A nanobody against bacterial holo-[acyl-carrier-protein] synthase

The binder covers a mostly helical surface of this enzyme, where nonpolar side chains lie beside polar and acidic ones. All structures and binding effects here are computed, and none has been checked by experiment.

Target sequence: MGESSNIRVGIDLVRISAIAESLASFGDRFLHRVFTEAEVTYCMSAPMLVSSRLAVRFAAKEATRKALRLDGVGWRDIEVVRQPDGACDIELHGATMAKCGAGRLALSMSHEGDHATAVVIADRNRQ

Starting nanobody: DVQLVESGGGLVQPGGSLRLSCAASESSITGLILAWYRQGPGEQRELVAVILANGAAYYADSVKGRFTISRDNAKNMVYLLMSNLRPEDTAVYYCNRFNYKPWGQGTQVTVSS

In silico complex, binder last:
Amino acid sequence: MGESSNIRVGIDLVRISAIAESLASFGDRFLHRVFTEAEVTYCMSAPMLVSSRLAVRFAAKEATRKALRLDGVGWRDIEVVRQPDGACDIELHGATMAKCGAGRLALSMSHEGDHATAVVIADRNRQ
Amino acid sequence: DVQLVESGGGLVQPGGSLRLSCAASESSITGLILAWYRQGPGEQRELVAVILANGAAYYADSVKGRFTISRDNAKNMVYLLMSNLRPEDTAVYYCNRFNYKPWGQGTQVTVSS
Repeated sequence: MGESSNIRVGIDLVRISAIAESLASFGDRFLHRVFTEAEVTYCMSAPMLVSSRLAVRFAAKEATRKALRLDGVGWRDIEVVRQPDGACDIELHGATMAKCGAGRLALSMSHEGDHATAVVIADRNRQ
Repeated sequence: DVQLVESGGGLVQPGGSLRLSCAASESSITGLILAWYRQGPGEQRELVAVILANGAAYYADSVKGRFTISRDNAKNMVYLLMSNLRPEDTAVYYCNRFNYKPWGQGTQVTVSS
């Protein structure tokens, strides 16, 4: 058979101010329910950028769930990891990792004004 | 709803130290992310330090190594220990929940010879 591939795409758009409101309302509970320790440490390392850094990561997690068609809440199973060159990738954990495998996801994130966005491309059929 | 009142500001010489206090009432600070902000003359309010419920602390680059934020949940208090003060640290300092919009009165810190 030919070179067909099963490409899936997920996108999400998040208001940075909505993330800020969640932090103000729920504090550490929101922070640790959604984000891994490594994500929290990185985002908090520049306090002026916390809300935007968290917002793009939330968008990336949502985009990943859409691309992989995942149900339920497993936000910490989808981790945005920062590479030495500054690029960001998705790392899957737990049952999600076992089912989907790492290395088949591409991520791009951006923010402007009060909006953060992420796009995730999943390549399910590679020959 | 938690009420936060800042105190401990004053006049201090360059190189000096000062400890700001933030007394909470009406409810506990346990579980909240708390922060100190400051606003200098003609400047926008800026974040100085943040402390998580578990005690992890984070600082603006301009104050790293000189300021220390701490909390005492049992006493319902938040503190900012400022060391090696500089004239550019002159500002009204505010204690608040992180990213919370309503502001208190603040406490004035003036660093001059």

Numbering runs sequentially along each chain, without antibody conventions. Mutations always belong to the binder, and each design is compared with the parent sequence, the best so far.

1. What does p.Ile33Thr + p.Leu52Lys do? Ile33 in CDR1 touches target Gly27, Asp28 and Leu31, and Leu52 in CDR2 also meets Leu31. Computed binding goes down. No reliable pose emerges, perhaps because two polar replacements leave target Leu31 without nonpolar cover.

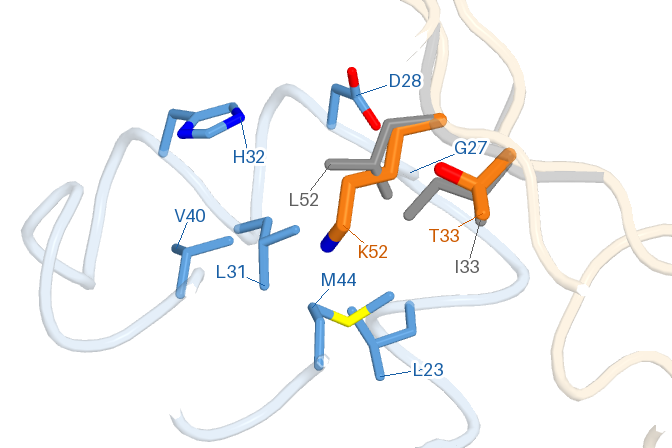
The p.Ile33Thr + p.Leu52Lys variant overlaid on the parent's pose near target Asp28 and Leu31, with old side chains gray, new ones orange and target residues blue. In every panel, a dashed line is a polar contact in that particular model; the description keeps to bonds found in a majority of the models.

2. How does p.Ile33Lys + p.Tyr100Phe fare? Ile33 lies against target Gly27, Asp28 and Leu31, while Tyr100 in CDR3 only grazes target Ala24. By the model, this design is less likely to bind. Its placement is uncertain; lysine might pair with Asp28, but may be a poor neighbor for Leu31.

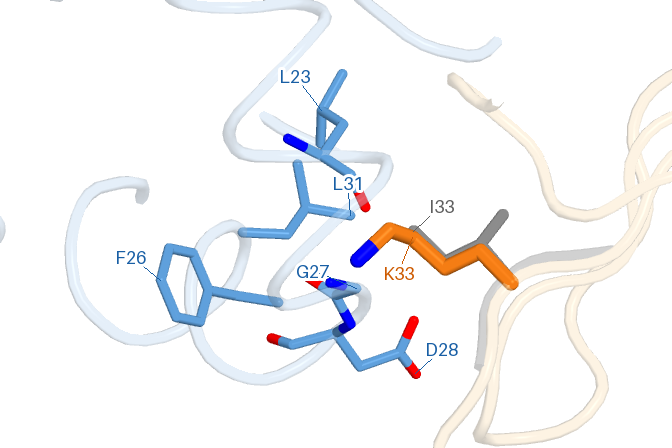
The p.Ile33Lys mutation overlaid on the parent's pose near target Gly27, Asp28 and Leu31.

3. What about p.Leu52Tyr alone, at a contact with target Leu31? Computed binding falls. The complex has no dependable geometry, and a reasonable inference is that the rigid ring fits less well than leucine.

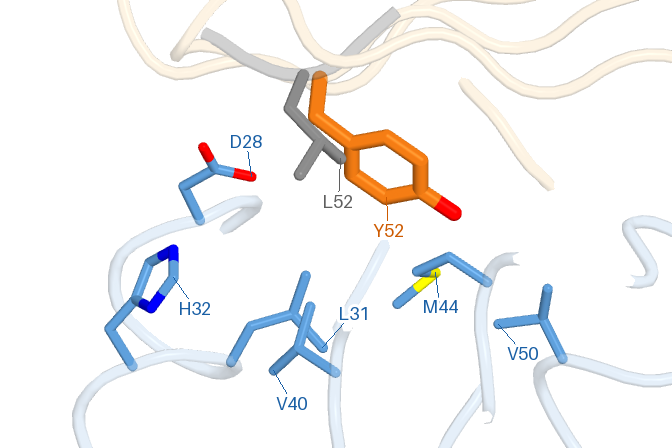
The p.Leu52Tyr mutation near target Leu31, Val40 and Met44.

4. What follows from p.Tyr58Val + p.Tyr59Asp + p.Phe98His? Tyr58 rests on target Met44, Tyr59 brushes target Pro47, and Phe98 meets target Leu23 and Val50. The model makes binding less likely. It settles on no clear pose, possibly because three aromatic residues become smaller or more polar together.

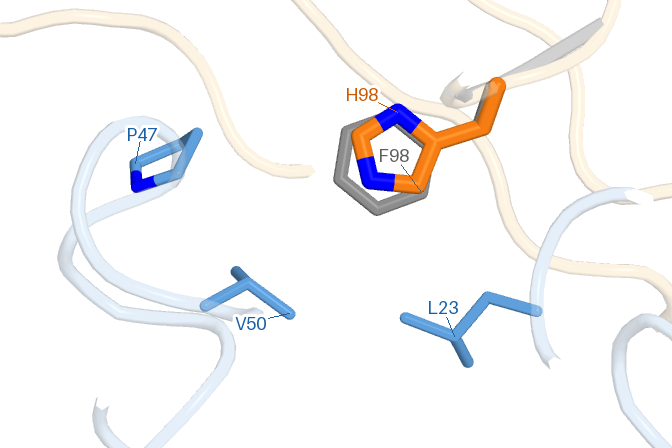
The p.Phe98His mutation overlaid on the parent's pose near target Leu23, Pro47 and Val50.

5. How does the interface respond to p.Ile33Arg + p.Val50Phe + p.Tyr100Val? Ile33 covers target Gly27, Asp28 and Leu31, binder Val50 touches target Met44, and Tyr100 skims target Ala24. Computed binding drops. The pose is unresolved; the larger arginine and phenylalanine may crowd the interface, though neither is tested alone.

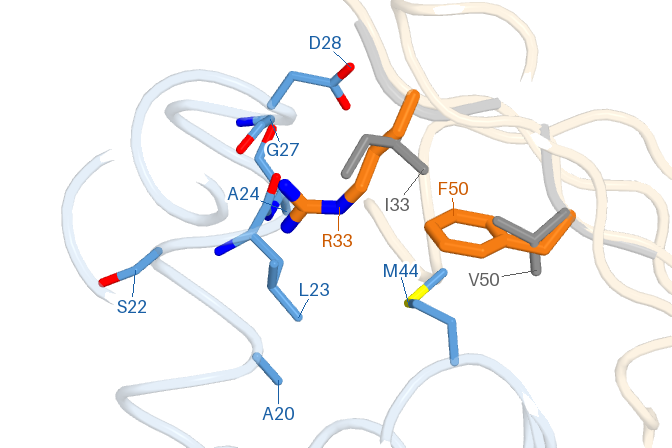
The p.Ile33Arg and p.Val50Phe mutations overlaid on the parent's pose near target Leu23, Asp28 and Met44.

6. What happens with p.Asn54Arg + p.Asn99Phe? Asn54 in CDR2 hardly reaches target Asp28, while Asn99 in CDR3 touches target Ala20 and hydrogen-bonds to target Ser51. Computed binding goes up, and this becomes the parent sequence. Phe99 spreads across target Ala20, Leu23, Val50 and Ser51, binder Phe98 leaves Leu23, and Arg54 stays marginal. Nonpolar burial plausibly outweighs the lost hydrogen bond, although the two mutations share the result.

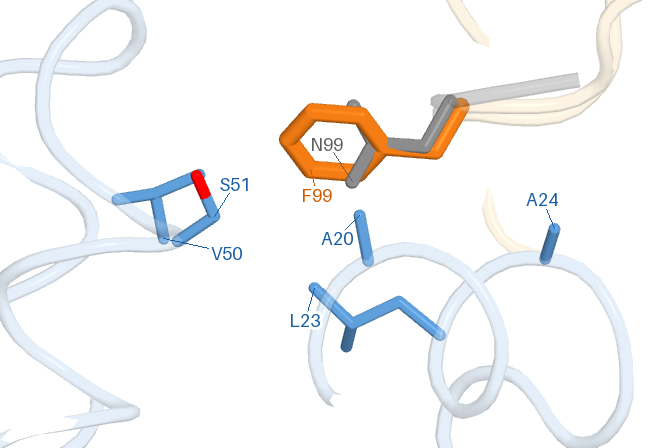
The p.Asn99Phe mutation near target Ala20, Leu23, Val50 and Ser51.

7. What does a methyl group mean in p.Ala53Gly? Ala53 presses against target Asp28 and hydrogen-bonds to it through the backbone. By the model, the design is far more likely to bind, and it becomes the parent sequence. Gly53 keeps the bond without the side-chain contact, and Phe99 loses target Val50. Arg54 now touches target His32, makes a salt bridge with Glu37 and offers Asp28 a backbone hydrogen bond. Glycine probably lets the loop settle more closely.

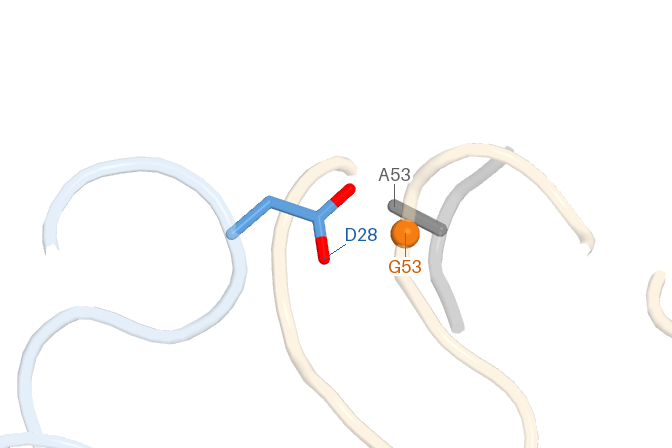
The p.Ala53Gly mutation beside target Asp28.

8. Where does p.Gly53Ala + p.Phe99Leu lead? Gly53 bonds to target Asp28, and Phe99 covers target Ala20, Leu23 and Ser51. Computed binding falls steeply. Ala53 again presses on Asp28, while Leu99 keeps Ala20 and Leu23 but misses Ser51. Design 7 suggests that the restored methyl explains much of the loss.

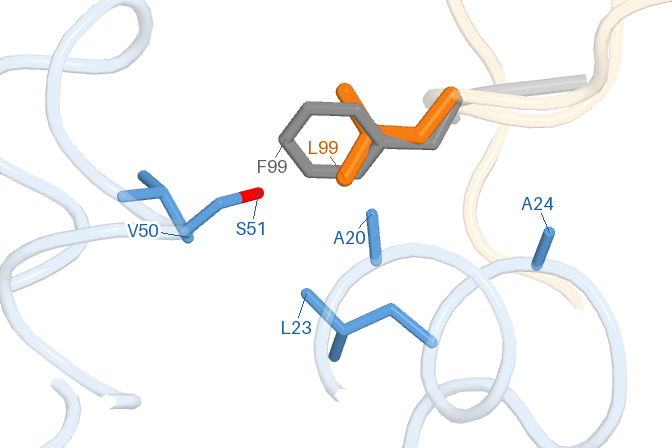
The p.Phe99Leu mutation near target Ala20, Leu23 and Ser51.

9. What comes of p.Arg54Asn + p.Phe99Asn? Arg54 engages target Asp28, His32 and Glu37, and Phe99 meets target Ala20, Leu23 and Ser51. Binding becomes less likely, by the model. Asn54 keeps only the backbone bond to Asp28, while Asn99 touches Ala20 and bonds to Ser51. Losing the salt bridge, the Leu23 contact or both may be responsible.

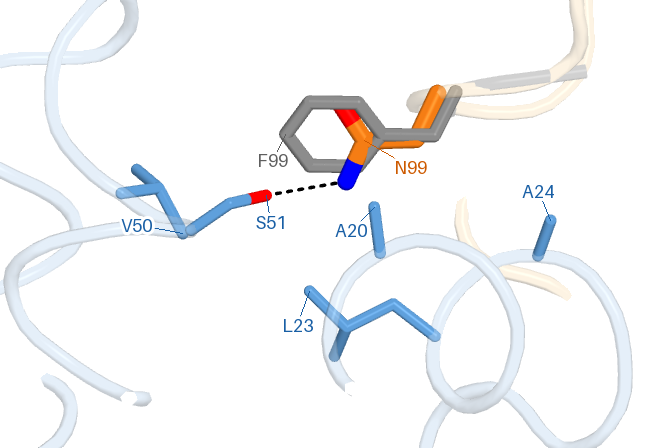
The p.Phe99Asn mutation near target Ala20, Leu23 and Ser51.

10. And p.Gly31Asp + p.Arg54Asn + p.Phe99Asn? Binder Gly31 shares a backbone-to-backbone hydrogen bond with target Asp28, and Arg54 and Phe99 have the contacts just described. Computed binding goes down. Asp31 keeps its bond and touches target Arg29, binder Leu47 gains target Met48, and Phe98 regains target Leu23. These additions apparently cannot offset what the two asparagines give up.

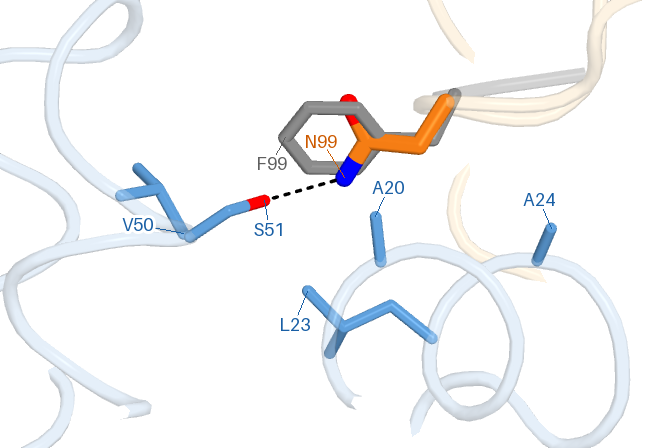
The p.Phe99Asn mutation of this design beside target Ala20, Leu23 and Ser51.

11. What is the effect of p.Tyr58Ser + p.Tyr59Arg + p.Phe99Thr? Tyr58 touches target Met44, Tyr59 grazes target Pro47, and Phe99 covers target Ala20, Leu23 and Ser51. Computed binding is about level, so the parent sequence stays. Ser58 touches Met44 and Pro47 and bonds to the Met44 backbone, while Arg59 remains peripheral. Thr99 touches Ala20 and bonds to its backbone, and Phe98 picks up Leu23. New hydrogen bonds may compensate for the lost rings.

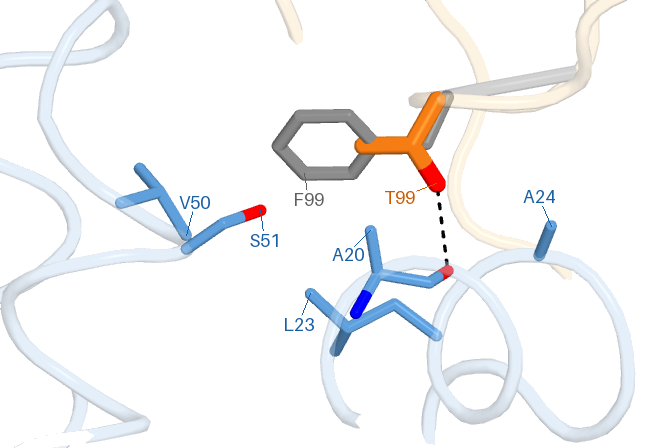
The p.Phe99Thr mutation near target Ala20, Leu23 and Ser51.

12. What does p.Phe98Ile change, where the ring now lies on target Met44 and Val50? By the model, binding is about as likely as before, and the mutation is not kept. Ile98 meets target Leu23 instead, Phe99 regains target Val50, and Ile33 gains target Leu31. This looks like an even exchange of nonpolar contacts.

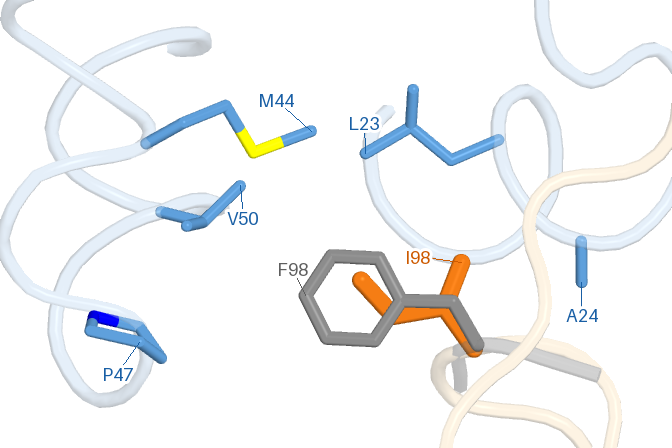
The p.Phe98Ile mutation near target Leu23, Met44 and Val50.

13. How does p.Leu34Met play out, at a CDR1 residue with no stable target contact? Computed binding holds roughly steady, leaving the parent sequence in place. Methionine makes no lasting contact either, so the target probably senses little of the swap.

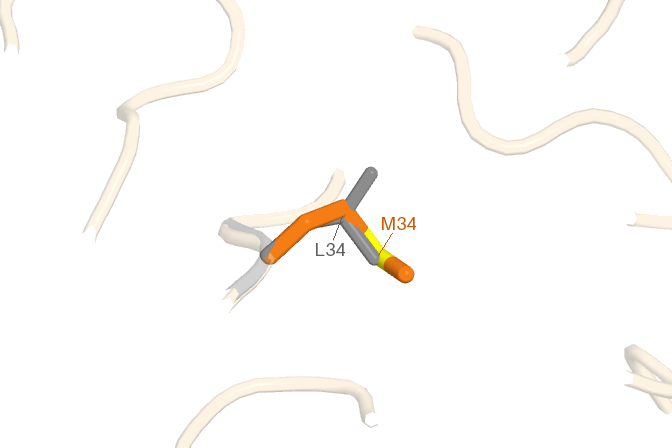
The p.Leu34Met mutation, with no target residue near enough to draw.

14. What results from p.Gly53Lys + p.Arg54Ala? Both old residues bond to target Asp28 through the backbone, and Arg54 also reaches target His32 and Glu37. The design is much less likely to bind, by the model. No trustworthy pose remains. Lysine may crowd a spot where even alanine is disfavored, and Ala54 cannot form a salt bridge.

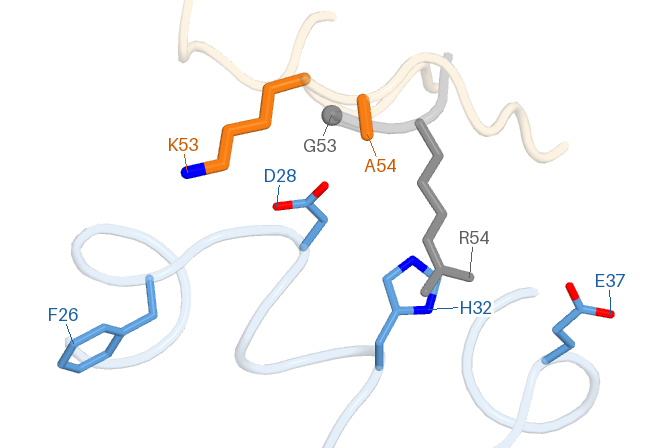
The p.Gly53Lys + p.Arg54Ala mutations near target Asp28, His32 and Glu37.

15. What about p.Thr30Ser + p.Val50Ile + p.Phe98Ile? Thr30 has no steady partner, binder Val50 touches target Met44 and Pro47, and Phe98 meets target Met44 and Val50. Computed binding rises, and all three enter the parent sequence. Ser30 stays free, Ile50 keeps both partners, Ile98 moves to target Leu23, and Phe99 gains target Val50. Since p.Phe98Ile alone is neutral, a snugger fit by Ile50 is plausible, but the contacts do not establish the cause.

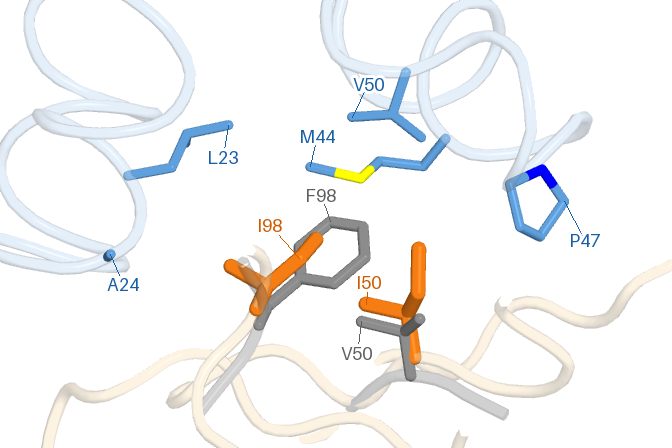
The p.Val50Ile and p.Phe98Ile mutations near target Leu23, Met44 and Pro47.

16. How does p.Leu52Tyr + p.Phe99Val compare? Leu52 spans target Leu31 and Met44, and Phe99 covers target Ala20, Leu23, Val50 and Ser51. Computed binding goes sharply down. The model cannot place the binder with confidence. Tyr52 is already unfavorable alone in design 3, and valine may add to the cost by covering less surface.

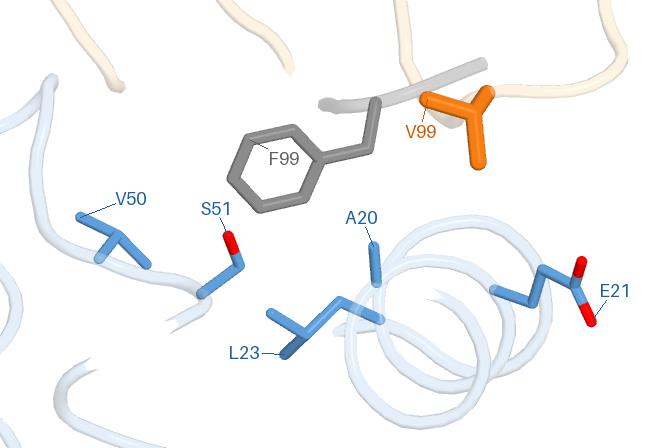
The p.Phe99Val mutation overlaid on the parent's pose near target Ala20, Leu23, Val50 and Ser51.

17. What does p.Tyr58Leu do at the contact with target Met44? By the model, binding is far less likely. Leu58 still touches Met44, so the contacts leave the loss unexplained. Leucine has neither tyrosine's ring nor the hydroxyl that serine supplies in design 11, which may matter.

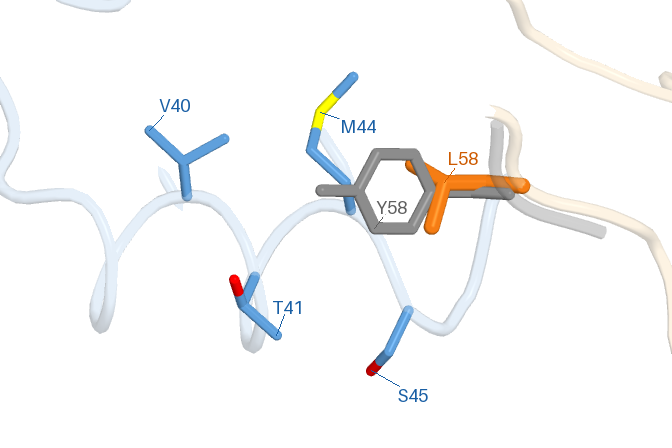
The p.Tyr58Leu mutation near target Val40, Thr41, Met44 and Ser45.

Design 15 is the best overall, with a confidently modeled interface and far better predicted binding than the start. It carries p.Thr30Ser + p.Val50Ile + p.Ala53Gly + p.Asn54Arg + p.Phe98Ile + p.Asn99Phe.

Final nanobody: DVQLVESGGGLVQPGGSLRLSCAASESSISGLILAWYRQGPGEQRELVAIILGRGAAYYADSVKGRFTISRDNAKNMVYLLMSNLRPEDTAVYYCNRIFYKPWGQGTQVTVSS

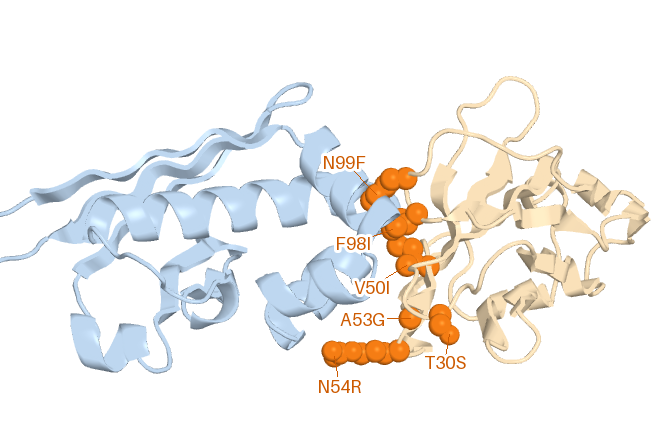
The whole final complex, with the target pale blue, the binder pale orange and side chains that differ from the start as orange spheres.

What does this target want from a binder? The predictions favor backbone hydrogen bonds to target Asp28 from binder positions 31, 53 and 54. Glycine at 53 is the clearest single gain, and arginine at 54 can then reach target His32 and Glu37.

They also favor nonpolar cover: binder Ile33 and Leu52 on target Leu31, and binder Leu47, Ile50 and Tyr58 over target Met44 and Pro47. In CDR3, Arg97 bonds to the backbone of target Ala24, position 98 accepts isoleucine or phenylalanine, and Phe99 spans target Ala20, Leu23, Val50 and Ser51. Small hydroxyl residues at 58 and 99 break even in one combination that bonds to the target's backbone.

The predictions argue against alanine at 53, tyrosine at 52 and leucine at 58. Polar or charged residues at 33 and lysine at 52 or 53 also look best avoided, though these appear only alongside other mutations.